Q: The target is a bacterial DUF7000 domain-containing protein, with this sequence: MDTLDKDIRELRKRLTDGSIQRAYRGIVSYMARLRKEFADQRGERSVSGLYQGYFDMTYFALSSDALKERDLKLAVVFNYETFGYEVWLAARNRKVQRHYWELLSNAGYKKHRLIEPSVGTDAIVTVVLAADYSMEEEHSLTKQIGKGVTAFERDIVSFLNAVDAR

The starting design is a 77-residue minibinder: MTDREVARAVLRVVLKGWEEGLIGPIGLSDEELRAAFEEARGGELTDEEFERHFQMMQFILRFSEEEARELLEELEA

Predicted complex (target, then binder):
Amino acid sequence: MDTLDKDIRELRKRLTDGSIQRAYRGIVSYMARLRKEFADQRGERSVSGLYQGYFDMTYFALSSDALKERDLKLAVVFNYETFGYEVWLAARNRKVQRHYWELLSNAGYKKHRLIEPSVGTDAIVTVVLAADYSMEEEHSLTKQIGKGVTAFERDIVSFLNAVDAR
Amino acid sequence: MTDREVARAVLRVVLKGWEEGLIGPIGLSDEELRAAFEEARGGELTDEEFERHFQMMQFILRFSEEEARELLEELEA
């Protein structure tokens, strides 16, 4: 309880000038606009609602037929640990997560970081799309993310198709 | 539709997903979530009602599994 009281006092101190609140609202608002950009792209992918999160990540999911048939999807993520924008390959459930991690690992997938399944991990593969960006260049950031998502999806689906063809 | 009815339906869906090993909110598409909410409430949802369930779900996902079960038991009593 002493530790919680101390943490609450620190939080109050840090929240006094409003900059943290404004930054958080700004990040969530940008992610909502980014989600809308993907949602306005007709016929390519379905787009989930925005998952706001609480200082861990803000994200939305993208689903295409090729990934959906494998019980996989993409997530476009703002990561509050790194303050970077990422795309993840993720699975419907933990069984599918382990299956595709094993499949990718055994097939020698090396282009992007594989994440071994464990408690608290949701991604199978992660790619950092933007880490040194300025929100003054929001349109450029959105274009960079969009290109990165498309390239990653093409790469991972092509790899999975090649494995399946064996 | 009341907040209690929404919360009850959302808790049923979330707890079932955790029992089945779904990976958090990323495990189901919006289409699948809509179908699950409709089954849990026993009726179709309008788009506005679906959004209300989706927003409630984001709140409930902050609960531990134990807290979620306790709340569902209270709402079903």
């Amino acid at each position: 309880m002493d530790t919680l009281d101390k943490d609450i006092r620190e939080l109050r101190k840090r929240l006094t000038d409003g900059s943290i609140q404004r930054a958080y609202r700004g990040i969530v608002s940008y992610m909502a606009r980014l989600r809308k950009e993907f949602a306005d792209q007709r016929g390519e992918r379905s787009v989930s609602g925005l998952y706001q999160g609480y200082f861990d990540m803000t994200y939305f999911a993208l689903s295409s037929d090729a990934l959906k048939e494998r019980d996989l999807k993409l997530a476009v993520v703002f990561n509050y640990e790194t303050f970077g924008y990422e795309v993840w390959l993720a699975a419907r459930n933990r069984k599918v997560q382990r299956h595709y991690w094993e499949l990718l690992s055994n097939a020698g997938y090396k282009k992007h970081r594989l994440i071994e399944p464990s408690v608290g991990t949701d991604a199978i593969v992660t790619v950092v799309l933007a880490a040194d960006y300025s929100m003054e260049e929001e349109h450029s950031l959105t274009k960079q993310i969009g290109k990165g998502v498309t390239a990653f999806e093409r790469d991972i689906v092509s790899f999975l198709n090649a494995v399946d063809a064996r | 539709m009341t907040d209690r009815e929404v919360a009850r339906a959302v808790l049923r869906v979330v707890l079932k997903g955790w029992e089945e090993g779904l990976i958090g909110p990323i495990g189901l598409s919006d289409e699948e979530l809509r179908a699950a909410f409709e089954e849990a409430r026993g009726g179709e949802l309008t788009d506005e009602e679906f959004e209300r369930h989706f927003q409630m779900m984001q709140f409930i996902l902050r609960f531990s599994e134990e807290e979620a079960r306790e709340l569902l038991e209270e709402l079903e009593a």

Where do they meet?

A: A binder loop carrying G21, L22, I23 and P25 lies against the target around R92, R94 and Y59. From the binder's second helix, D30 and E32 reach target S48, G49 and R92. Its third helix covers a target loop running from G49 to Y54. Every structure and binding outcome here comes from computation, with nothing measured.

Q: If G21L were made in the binder, would binding suffer?

A: Yes, predicted binding suffers badly. G21 sits in the loop and shares a backbone hydrogen bond with target R94, whereas the leucine variant has no reliable placement on the target. A bulky, nonpolar side chain may suit the shape of this loop poorly. The starting sequence remains the working design.

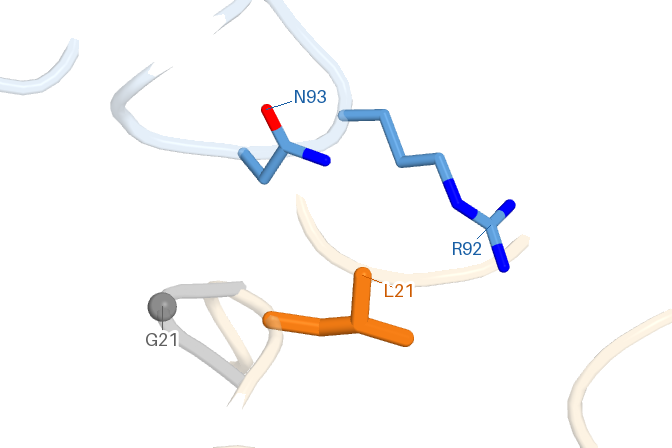
G21L near target R92 and N93, overlaid on the earlier pose, with the old side chain gray, the new one orange and target residues blue. Throughout, dashed lines are the polar contacts of just the one model drawn; the discussion ignores those that don't recur across predictions.

Q: Is the pair E32R and Q58D enhancing, neutral or detrimental for affinity?

A: Strongly detrimental, by prediction. Binder E32 forms a salt bridge with target R92, and Q58, in the third helix, hydrogen-bonds to the backbone of target L50 and Q52. The variant has no trustworthy pose. Arginine would set like charges together, and aspartate is shorter than glutamine and cannot normally donate a hydrogen bond. Either could be responsible, and neither is kept.

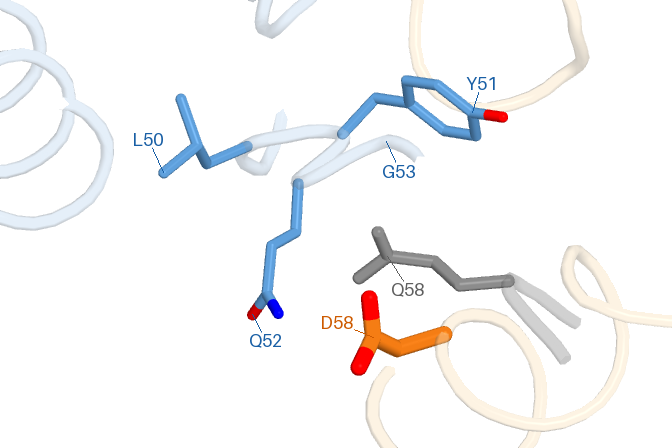
Q58D beside target L50, Y51, Q52 and G53.

Q: How does I23N alter recognition of the target?

A: Predicted recognition is essentially unchanged. In the loop, I23 rests against target A91, N93, R94, Q97 and D122, and its backbone bonds to R92. Asparagine keeps that bond, still touches N93 and R94, and adds hydrogen bonds to the A91 and N93 backbone and to R94 and Q97. The polar contacts seem to offset the lost packing, and the working design keeps isoleucine.

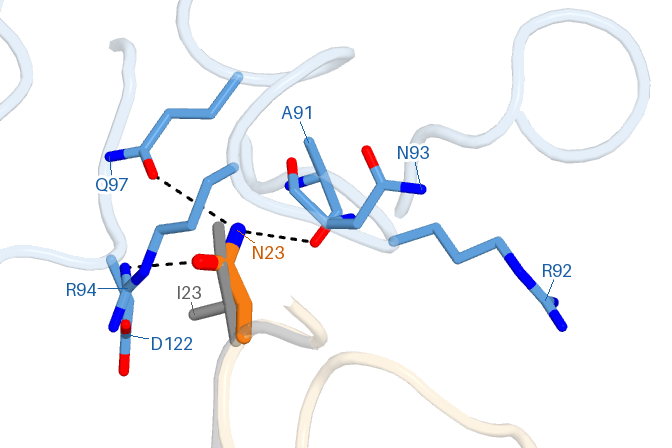
I23N among target A91, R92, N93, R94, Q97 and D122.

Q: Does E32R together with F54Y compromise recognition?

A: Yes, severely, in the prediction. Binder F54, in the third helix, lies against target G49, L50 and Y51, and E32 pairs with target R92. With both replaced, no dependable complex emerges. Tyrosine's hydroxyl could crowd the target loop, but E32R already brings a likely charge repulsion, so the effect of F54Y alone is unknown. Both are dropped.

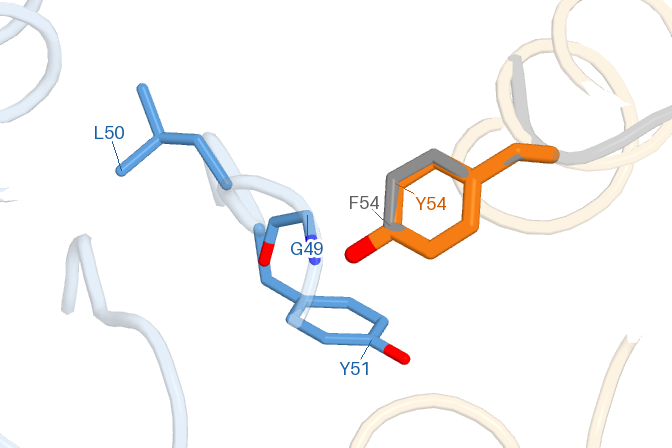
F54Y overlaid on the earlier pose, beside target G49, L50 and Y51.

Q: I only have budget for variants that improve binding. Does I23L with F54V qualify?

A: It doesn't; predicted binding falls steeply. The variant's position on the target is uncertain. Leucine branches differently from isoleucine, which could disturb the fit near target R94 and Q97, while valine offers much less surface than phenylalanine to target G49, L50 and Y51. The two effects can't be separated, and the working design stays as it is.

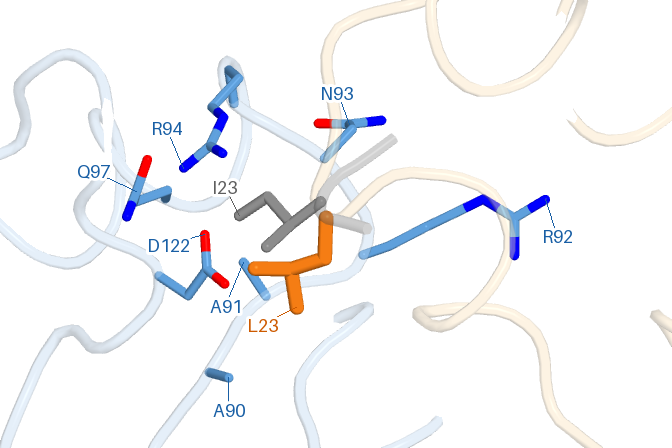
I23L overlaid on the earlier pose, near target A91, R92, N93, R94, Q97 and D122.

Q: Would binding suffer with E20D?

A: No, it is expected to hold steady. Binder E20, in the first helix, only grazes target N93, and aspartate does the same. Shortening a peripheral side chain while keeping its charge apparently matters little. The edit is not adopted.

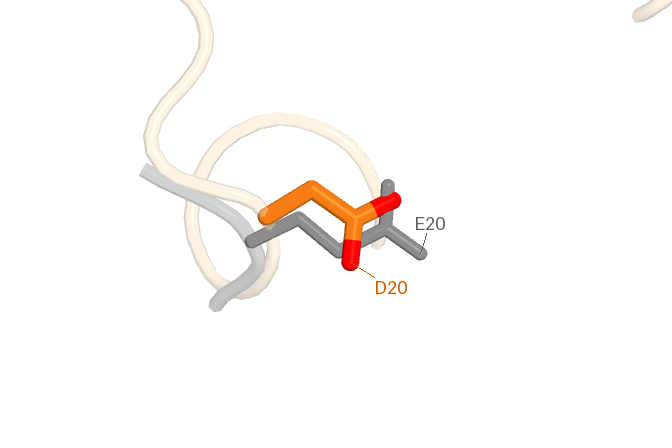
E20D, with no target residue near enough to be drawn.

Q: How would you classify R62A: enhancing, neutral or detrimental?

A: Neutral for predicted affinity. Binder R62, in the third helix, leans on target Y54, and alanine still makes that contact. The arginine's length and charge therefore seem to contribute little in this design. With nothing gained, R62 stays.

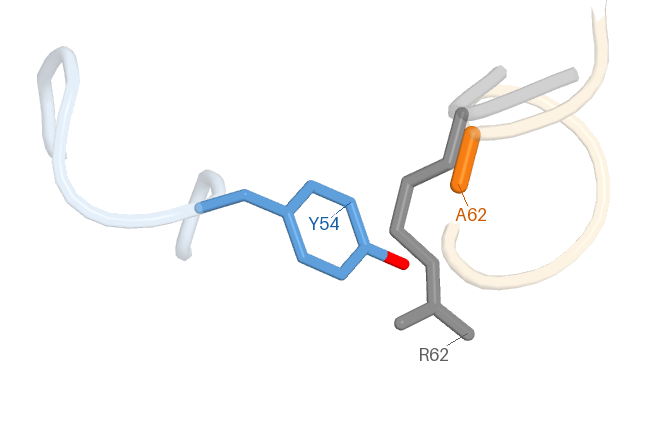
R62A next to target Y54.

Q: What does I23E do to recognition?

A: Predicted recognition worsens. The variant has no well-defined pose, so the isoleucine's contacts can't be counted on. Asparagine was tolerated, which argues against polarity itself being the problem. Glutamate is longer and charged, and might fit poorly or be repelled by target D122. It is not kept.

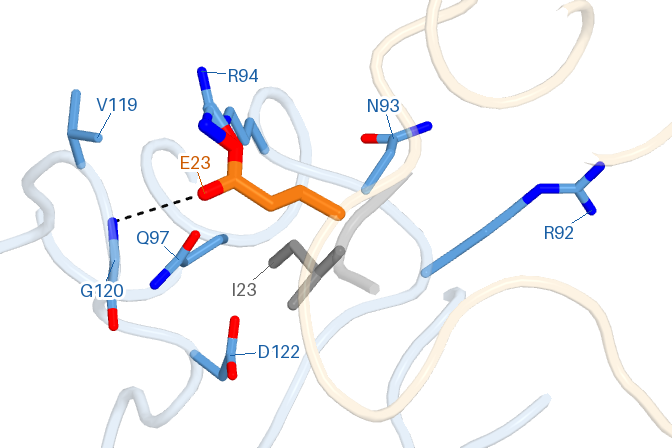
I23E near target R92, N93, R94, Q97 and D122.

Q: Does Q58K compromise recognition?

A: Yes, modelled recognition is heavily compromised. Binder Q58 bonds to the backbone of target L50 and Q52, while the lysine variant finds no convincing placement. Glutamine's neutral amide can both donate and accept hydrogen bonds, and lysine can only donate. That suggests a need for the amide, consistent with the earlier variant containing Q58D. Glutamine stays.

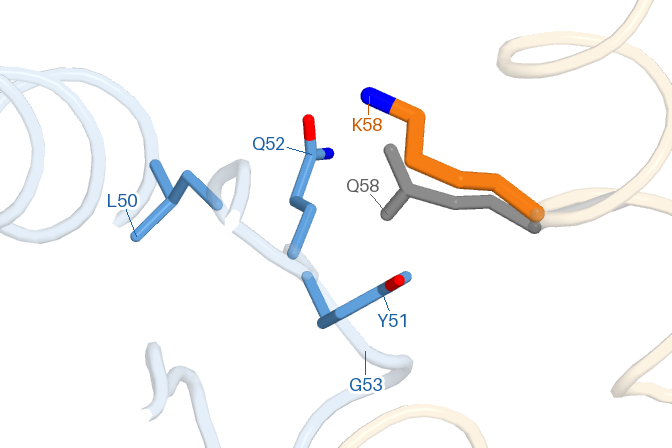
Q58K beside target L50, Y51, Q52 and G53.

Q: Does M57Y earn a place in a budget reserved for improvements?

A: It does; predicted binding goes up. Binder M57, in the third helix, packs against target Y51, and so does the tyrosine. A broad, rigid ring may be a better partner for that aromatic side chain than flexible methionine. Elsewhere, binder I23 now packs against target R92 and the backbone of binder G27 bonds to it, so some of the benefit may be indirect. M57Y enters the working design.

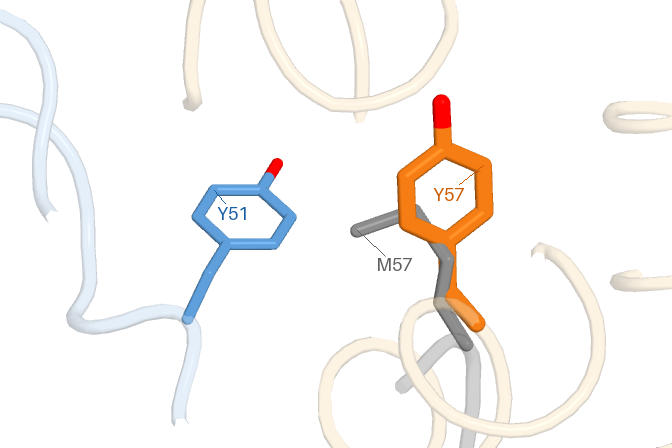
M57Y against target Y51.

Q: If E32D were added, would binding suffer?

A: Yes, it is predicted to weaken. Both glutamate and aspartate form the salt bridge from the second helix to target R92, so the contacts don't explain the loss. The shorter side chain may reach with poorer geometry. E32 is retained.

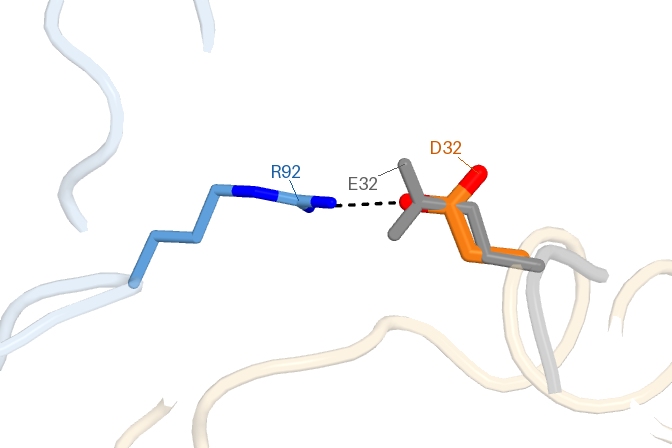
E32D beside target R92.

Q: Is G21D with R62Y enhancing, neutral or detrimental?

A: Enhancing, according to the prediction. Binder D21 keeps the backbone bond to target R94 and now also packs against it. Aspartate accommodates tight turns better than leucine and complements arginine's charge, which may be why it is accepted here.

In the working design, binder R62 touches target Y54 and has a salt bridge to D56. Tyrosine gives up that bridge but lies across G53, Y54 and D56, hydrogen-bonding to the Y54 backbone and to D56. Neither edit is tested alone, so the gain belongs to the pair, and both are carried forward.

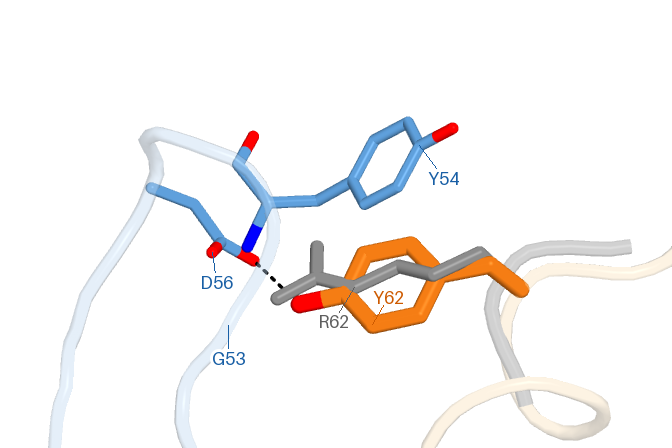
R62Y beside target G53, Y54 and D56.

Q: How do L22D and T46S together alter recognition?

A: Predicted recognition becomes much worse. Binder L22, in the loop, packs against target R92, but aspartate only brushes R92 and N93. Binder G27 also loses its bond to R92, and binder Y62 its bond to the Y54 backbone. Neither threonine nor serine at binder position 46 makes a lasting target contact, so L22D is the likelier cause, though this pair can't establish that. Neither is kept.

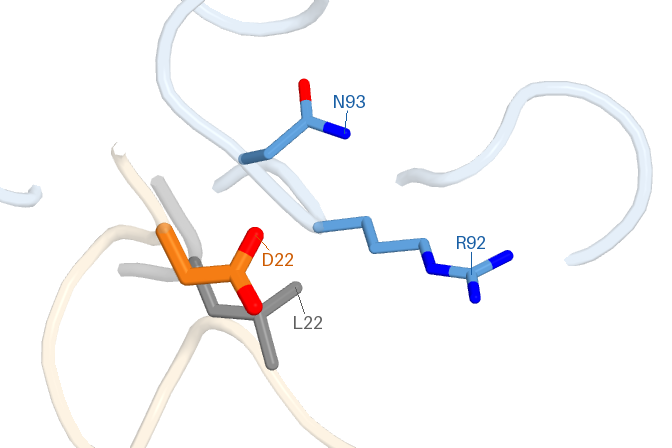
L22D near target R92 and N93, in the variant that also carries T46S.

Q: Does L22D alone compromise recognition?

A: Yes, the predicted loss is again large, so T46S isn't needed to explain it. This time the aspartate forms a salt bridge with target R92, yet the leucine's packing is gone and binder Y62 again loses its bond to the Y54 backbone. Arginine has a long nonpolar stem as well as a charged tip, and covering that stem seems to matter more here than pairing with the charge. L22 stays.

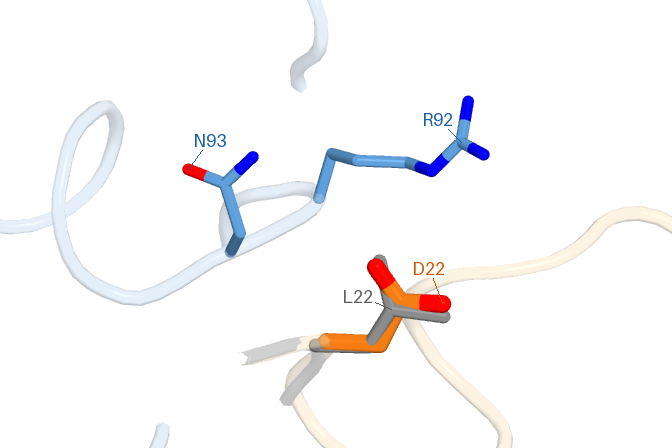
L22D as a single edit, near target R92 and N93.

Q: Does P25G qualify for my improvements-only budget?

A: It qualifies; computed binding improves. Binder P25, in the loop, packs against target Y51 and Y59, whereas glycine hydrogen-bonds to both through its backbone. Glycine has the backbone NH that proline lacks, and its flexibility may let the loop settle against the tyrosines. A bond from the backbone of binder L28 to target K73 is lost, but the balance is favorable and P25G is kept.

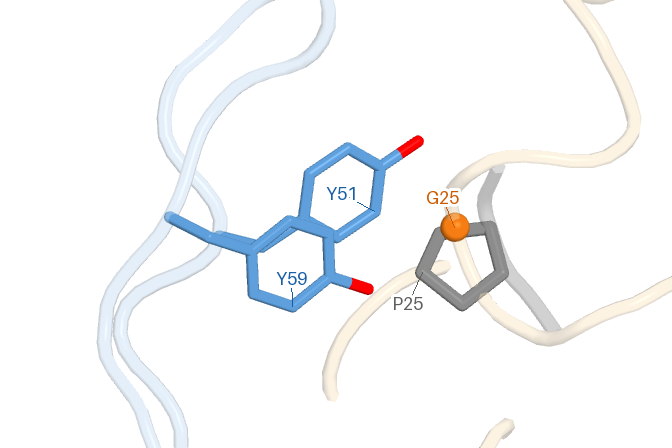
P25G beside target Y51 and Y59.

Q: Which design is best overall?

A: The one combining G21D, P25G, M57Y and R62Y. Its predicted binding is far better than the start's, and its interface is modelled with confidence.

Its sequence is: MTDREVARAVLRVVLKGWEEDLIGGIGLSDEELRAAFEEARGGELTDEEFERHFQMYQFILYFSEEEARELLEELEA

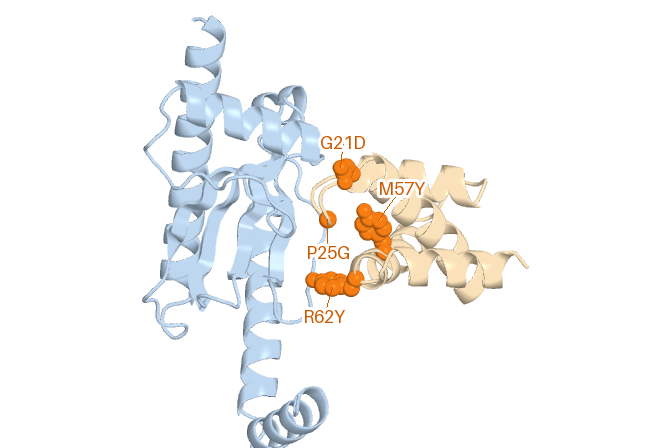
The final complex, with the target pale blue, the binder pale orange and the side chains that differ from the start as orange spheres.

Q: What does this target want from a binder?

A: The predictions favor a binder loop that bonds through its backbone, with positions 21, 23 and 27 meeting target R94 and R92, glycine at 25 meeting Y51 and Y59, and I26 meeting K73. Target R92 is best served by nonpolar leucine at 22 and glutamate at 32. Position 23 takes isoleucine or asparagine.

On the third helix, they favor aromatic side chains along the target loop: F54 and Y57 at target Y51, and Y62 at target Y54 and D56, though Y62's benefit is seen only alongside D21. Glutamine at 58 supplies hydrogen bonds to that loop's backbone.

They disfavor leucine at 21, aspartate at 22 or 32, glutamate at 23 and lysine at 58. E32R, Q58D, I23L, F54Y and F54V appear only in poorly performing pairs, so they are suspect without being individually to blame. An opposite charge near target R92 is not enough in these models; length and packing appear to matter too.